# Substitutions in a minibinder against a DUF1905 protein

The target is a DUF1905 domain-containing protein.

Target sequence: MQLTFSGPLIEWRGPAPYYFVAVPPEQAAQVREVARLLSYGWGVVPVRVQLGASVWTTSLFPRQGGYLVPVRAAIRRAEALHEGAEVTLSLGLGEAEPSQGT

Starting minibinder: SLKKMKMLIKLEGEYMARKTELKKIEAANVALGRKLEAEGRDDEKDDAYDVNRDAFVKSAAAVINYPSQVQEILDMPQ

Backbone model:
Amino acid sequence: MQLTFSGPLIEWRGPAPYYFVAVPPEQAAQVREVARLLSYGWGVVPVRVQLGASVWTTSLFPRQGGYLVPVRAAIRRAEALHEGAEVTLSLGLGEAEPSQGT
Amino acid sequence: SLKKMKMLIKLEGEYMARKTELKKIEAANVALGRKLEAEGRDDEKDDAYDVNRDAFVKSAAAVINYPSQVQEILDMPQ
């Protein structure tokens, strides 16, 4: 399954800041159904992500019925992204292997 | 039902383990940030934190979503 959407890069503030893009509600419902079929426990869903020229694998962060897409520092530098940047992502589900660097 | 109770006991055990793991990850990131600051390497923090991001996401997801996962089990057909 392939999904494409846009949204802002957001900061998850904690002892270490992590950065995500939220999956919009409509697409999140599609992800939820596929994740159930793939049997990935309680919602840690591996995905292949394309953002600009960058392609990588990561796991979705399930939160309150939705999902967040992690965007690592190396990708943020390569794509010149800062908090609040509007980005377009493509997700591949059911095609990704577990990532070692996500 | 007995099936639901067994699922809830297992879920609570996983929640408690993930809560403990989350605290360890957060403490490790605090220590890592302090070390890099002391060495004048603040610009390396974000890459260093990313080493722990997968474990953080897994543990944080288990902690944050526990109440809704309890409710999902309770709402299952018997």

All structures and binding effects here are computed, and none has been tested experimentally.

## Round 1: A62→L

The starting design is our reference until a variant outperforms it. Its A62, in helix 2, rests against target W42. What does leucine do here?

Result: The substitution is strongly disfavored by the calculation and is discarded. No reliable complex emerges, perhaps because leucine needs more room than the tryptophan allows.

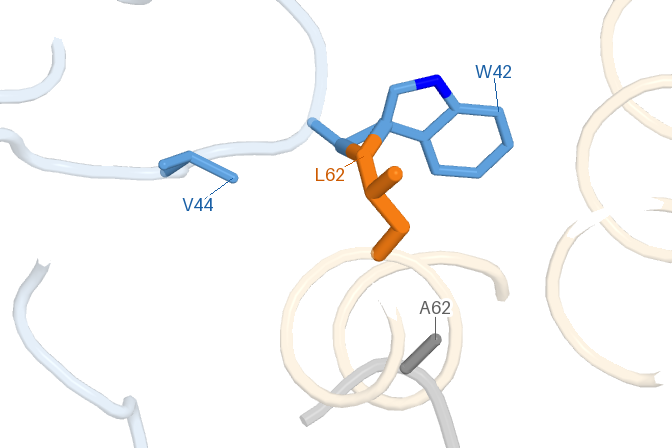
A62→L near target W42 and V44, with the old side chain gray, the new one orange and target residues blue. In every panel, a dashed line is a polar contact in that particular model; the discussion ignores those that don't recur across predictions.

## Round 2: K23→E, N65→S, Q69→R

Binder K23, in helix 1, has no consistent partner. In helix 2, N65 hydrogen-bonds to the backbone of target P62 and Q64, while Q69 touches target W42. How does changing all three play out?

Result: The set is computed to be very unfavorable. E23 remains unengaged, S65 contacts target W42 and bonds to its backbone, and R69 meets target G41. Packing against target F20 and W12 is lost elsewhere, which may outweigh these gains.

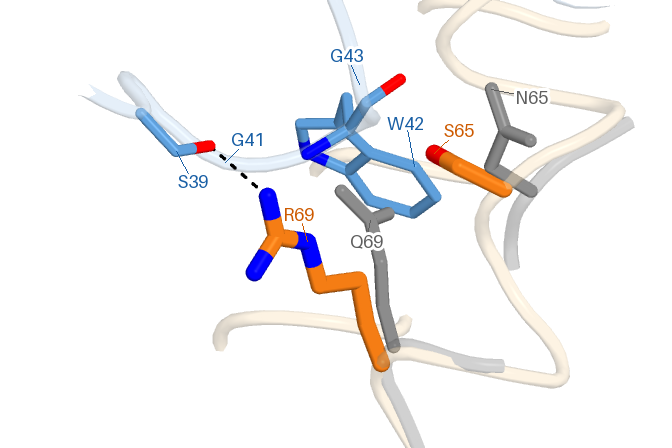
N65→S and Q69→R near target G41 and W42, with the old binder overlaid on the new pose.

## Round 3: A61→V

Binder A61, in helix 2, nestles against target F61 and P62. Does valine suit this spot?

Result: Valine is predicted to destabilize the complex greatly. The binder cannot be placed with confidence, suggesting that a branched side chain crowds a close fit.

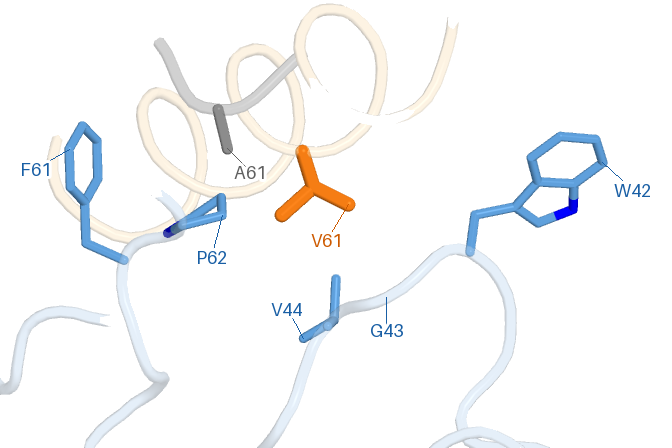
A61→V beside target F61 and P62.

## Round 4: V57→Y

On binder helix 2, V57 touches target F20 and F61. What happens when tyrosine joins those rings?

Result: The calculation heavily disfavors it and finds no dependable binding arrangement. Tyrosine is probably too long for this space.

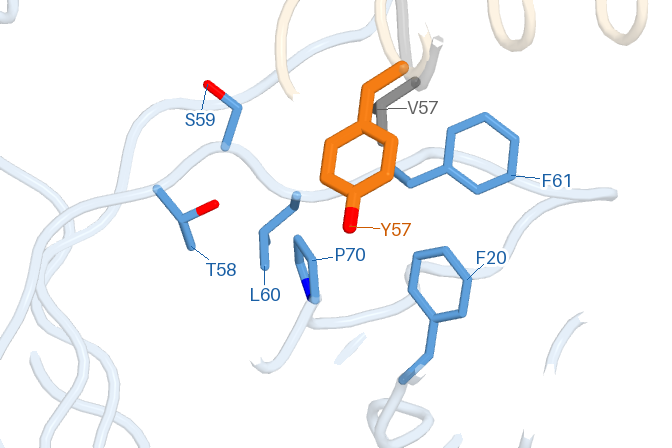
V57→Y near target F20, S59 and F61.

## Round 5: N65→W

The amide of binder N65 bonds to the target backbone at P62 and Q64. How does tryptophan compare?

Result: The substitution is computed to be unfavorable. W65 lies against target W42, P62 and Y67, but the hydrogen bonds disappear and packing shifts elsewhere. The added surface apparently fails to compensate.

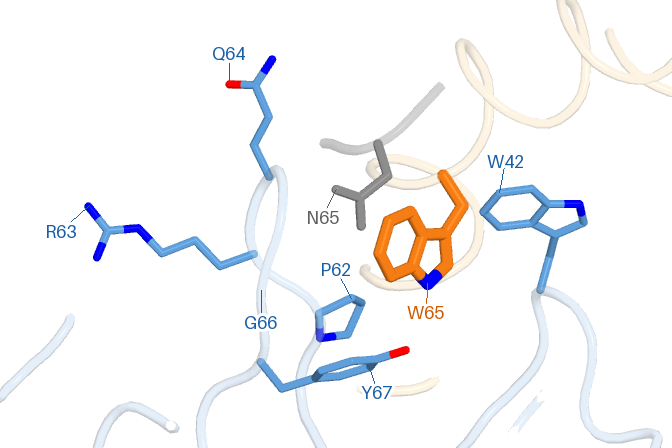
N65→W among target W42, P62, Q64 and Y67.

## Round 6: R53→E

Binder R53, in helix 2, lies along target Y18 and P70, close to target R72. What does reversing its charge do?

Result: Glutamate is predicted to stabilize the complex, and this variant becomes the reference. E53 keeps the packing and forms a salt bridge with target R72, so replacing repulsion with attraction is the likely benefit. Binder D50 also gains contacts with target A73 and A74.

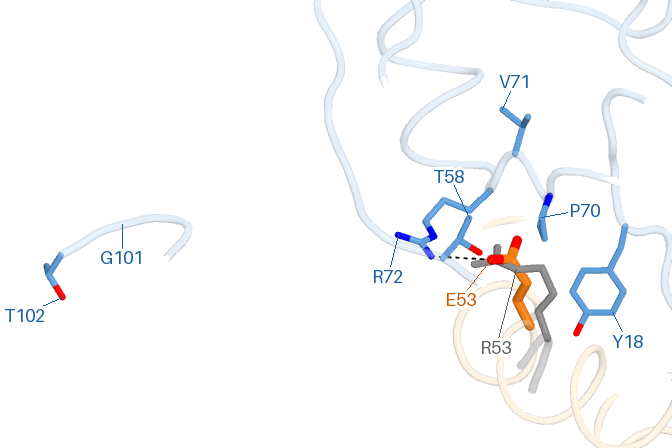
R53→E beside target Y18, P70 and R72.

## Round 7: D50→F, A62→V, N65→F

Binder D50, in helix 2, touches target R72 and A73 and bonds to the backbone of A73 and A74. Binder A62 meets target W42, and N65 bonds to target P62. How do three larger, hydrophobic residues fare?

Result: Together they are strongly disfavored by the calculation, which yields no credible placement. Lost hydrogen bonds or added bulk could be responsible.

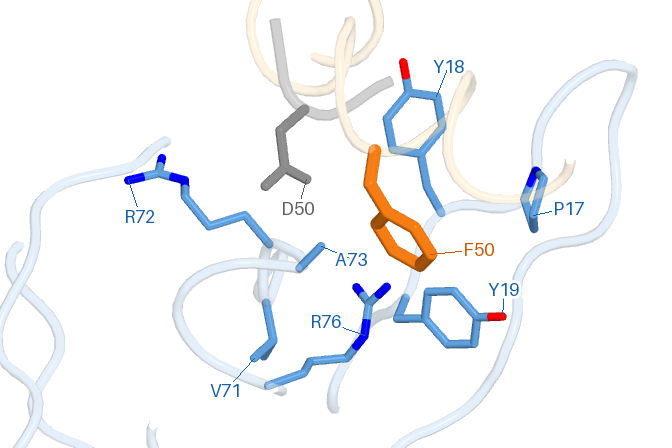
D50→F near target R72 and A73, with the variant overlaid on the earlier pose.

## Round 8: A62→Y

Binder A62 offers target W42 only a methyl group. What about an aromatic ring?

Result: Tyrosine is computed to be highly unfavorable. It still contacts W42, but binder Y66 no longer does. As with leucine, extra bulk seems to disturb the fit around the tryptophan.

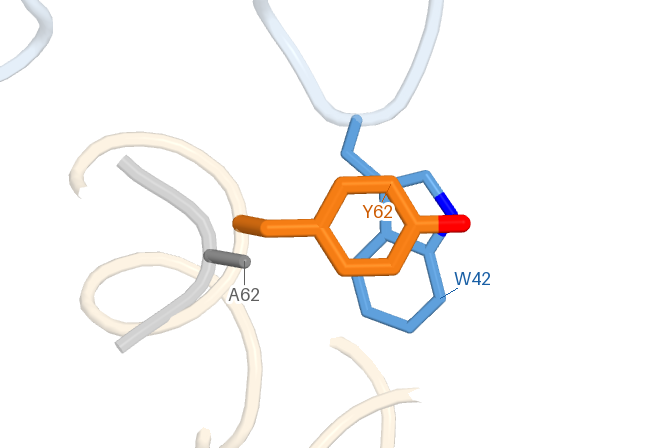
A62→Y next to target W42.

## Round 9: N52→W, E53→H, V57→A

In binder helix 2, N52 grazes target Y18, E53 pairs with target R72, and V57 touches target F61. What follows from replacing them together?

Result: The trio is predicted to destabilize the complex severely, leaving its geometry uncertain. Losing the negative charge may contribute, though the substitutions cannot be judged separately.

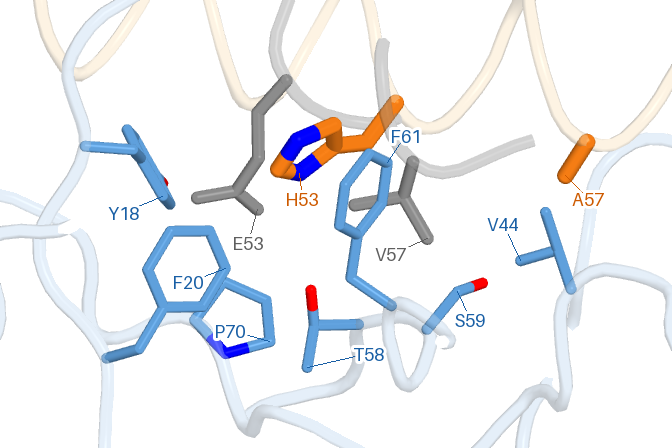
E53→H and V57→A near target Y18, F20 and F61.

## Round 10: A61→P, I64→K, E72→A

Binder A61 contacts target F61 and P62. Farther along helix 2, I64 touches target W12 and F61, while E72 has no regular partner. How does this combination perform?

Result: The calculation disfavors it by a wide margin. P61 keeps alanine's contacts, K64 retains only target W12, and A72 stays unengaged. Proline may distort the helix, and lysine brings charge to an aromatic patch.

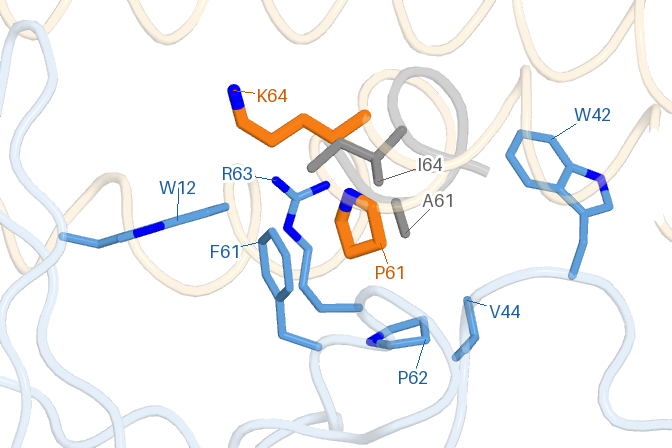
A61→P and I64→K near target W12, F61 and P62.

## Round 11: Y15→F, A61→Y, I64→Q

Binder Y15, in helix 1, leans on target W42, while A61 and I64 share target F61. What comes of removing a hydroxyl, enlarging the alanine and adding an amide?

Result: These changes are computed to be very unfavorable, with no trustworthy pose. Crowding at binder position 61 would fit round 3, but the other substitutions may matter too.

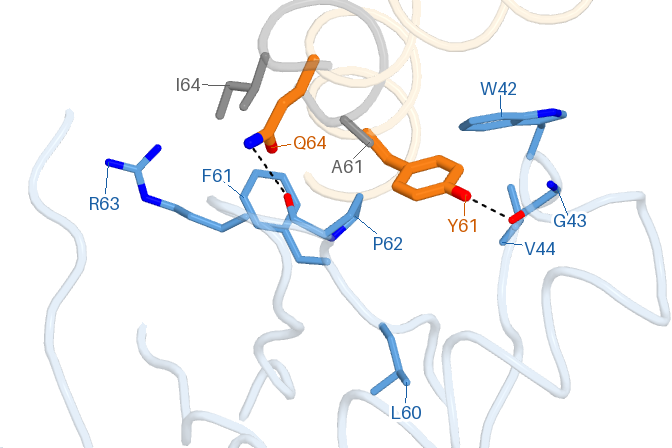
A61→Y and I64→Q near target V44, F61 and P62.

## Round 12: N65→S

In the reference, binder N65 hydrogen-bonds to the backbone of target P62. What does serine do on its own?

Result: It is disfavored by the calculation. S65 only brushes target W42 and P62, and is probably too short to keep the bond. Binder E53 gains a hydrogen bond to target T58, apparently without making up the loss.

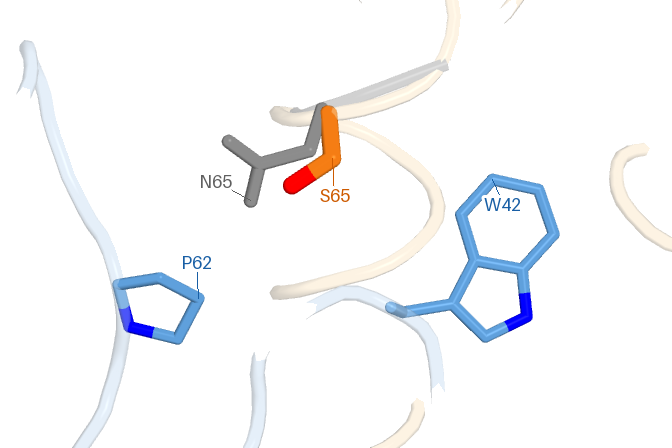
N65→S beside target W42 and P62.

## Round 13: D50→G

Binder D50 sits against target R72 and bonds to the backbone of A73 and A74. What if its side chain is removed?

Result: Glycine is predicted to destabilize the complex substantially and makes no lasting target contact. Aspartate likely caps the exposed backbone NH groups at the start of a target helix. Glycine cannot, and may also loosen the binder's own helix.

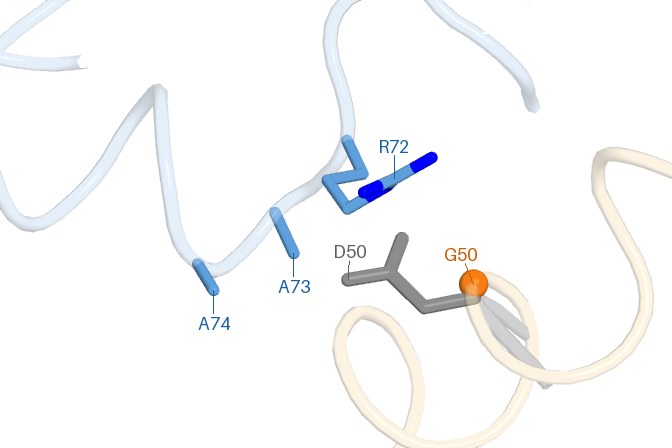
D50→G near target R72, A73 and A74.

## Round 14: E53→D

Binder E53 spans target Y18 and P70 to pair with R72. How does a shorter acid behave?

Result: Aspartate is computed to be far less favorable. It scarcely reaches target Y18 or R72, and binder Y49 loses its hold on Y18. Length therefore seems to matter alongside charge.

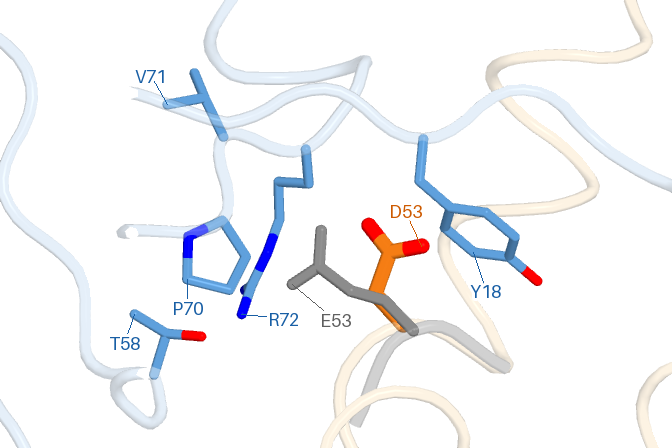
E53→D near target Y18, P70 and R72.

## Round 15: D46→I, D50→E, A62→L

In binder helix 2, D46 forms a salt bridge with target R76, D50 bonds to target A73 and A74, and A62 touches target W42. What is the effect of changing all three?

Result: The calculation strongly disfavors the set and cannot settle on a binding mode. A62→L did the same alone, so little can be concluded about the other two.

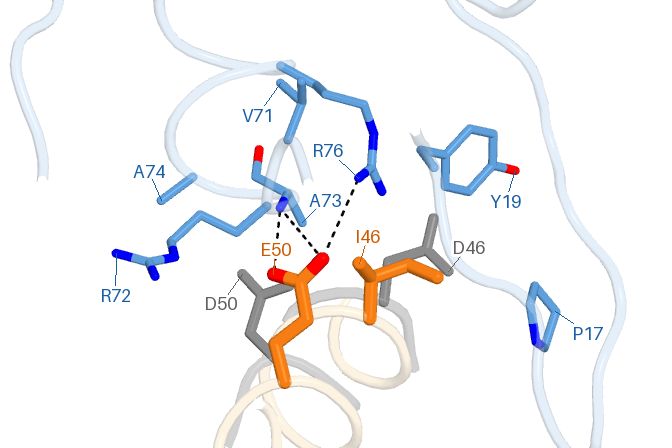
D46→I and D50→E near target R72, A73 and R76.

## Round 16: L11→A, E26→A, D47→P

From binder helix 1, L11 touches target W42 and E26 touches target P15. In helix 2, D47 pairs with target R77. What do two alanines and a proline bring?

Result: They are predicted to destabilize the complex sharply, and no convincing interface emerges. Trimmed packing, a lost salt bridge and helix strain are all possible causes.

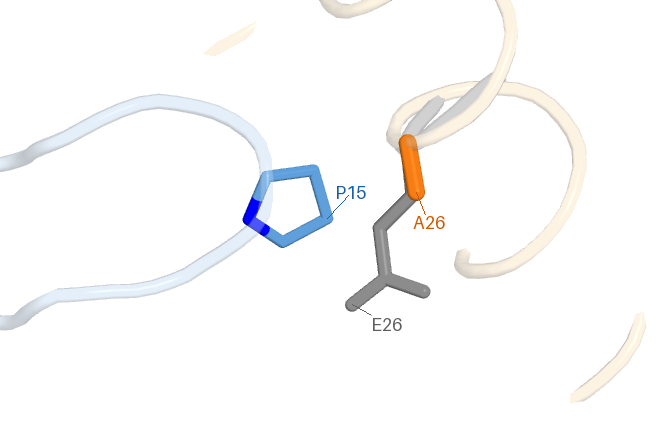
E26→A near target P15, with the variant overlaid on the earlier pose.

## Round 17: R18→Y, N52→A, N65→S

Binder R18, in helix 1, skims target W42, N52 lightly touches target Y18, and N65 bonds to target P62. How do these substitutions work together?

Result: The combination is favored by the calculation and becomes the reference. Binder Y18 and S65 both settle against target W42, while A52 fits against target Y18. In helix 1, E26 replaces N29 as a hydrogen-bond partner for target Y18, and R34 bonds to the backbone of target P15. Since N65→S alone was unfavorable, the gain probably depends on one or both of its companions.

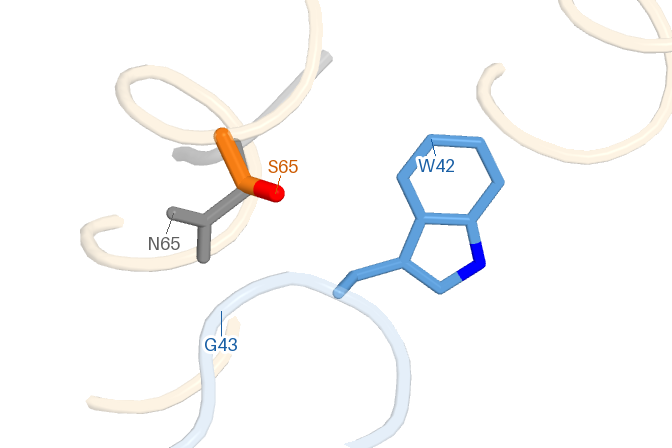
N65→S near target W42 and G43, with the old binder overlaid on the new pose.

## The final design: R18→Y, N52→A, R53→E, N65→S

The best design combines rounds 6 and 17 and is computed to be far more favorable than the start.

Final sequence: SLKKMKMLIKLEGEYMAYKTELKKIEAANVALGRKLEAEGRDDEKDDAYDVAEDAFVKSAAAVISYPSQVQEILDMPQ

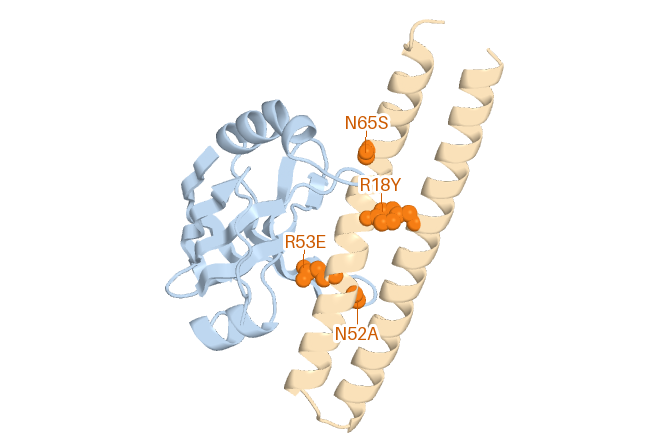
The final complex, with the target pale blue, the binder pale orange and side chains that differ from the start as orange spheres.

## What this target wants from a binder

The predictions favor acidic residues facing the target's basic stretch from R72 to R77. Binder D50 bonds to the backbone there, while D43 and D47 pair with R77. At binder position 53, glutamate is preferred to arginine or aspartate. In the final model it contacts target Y18 and F20 and bonds to the Y19 backbone instead of pairing with R72, so its value may extend beyond a salt bridge.

The target's aromatic patch of W12, Y18, F20 and F61, together with P62, is covered by nonpolar binder residues: A52, F56, V57, A60, A61 and I64. Target W42 is surrounded by binder L11, Y15, Y18, S65, Y66 and Q69, and its backbone bonds to that of binder A62. Many of these roles rest on modeled contacts alone.

The calculations favor keeping binder positions 57, 61 and 62 compact, with valine at the first and alanine at the others. They argue against adding bulk there, removing the aspartate at 50, or placing a positive charge or a shorter acid at 53.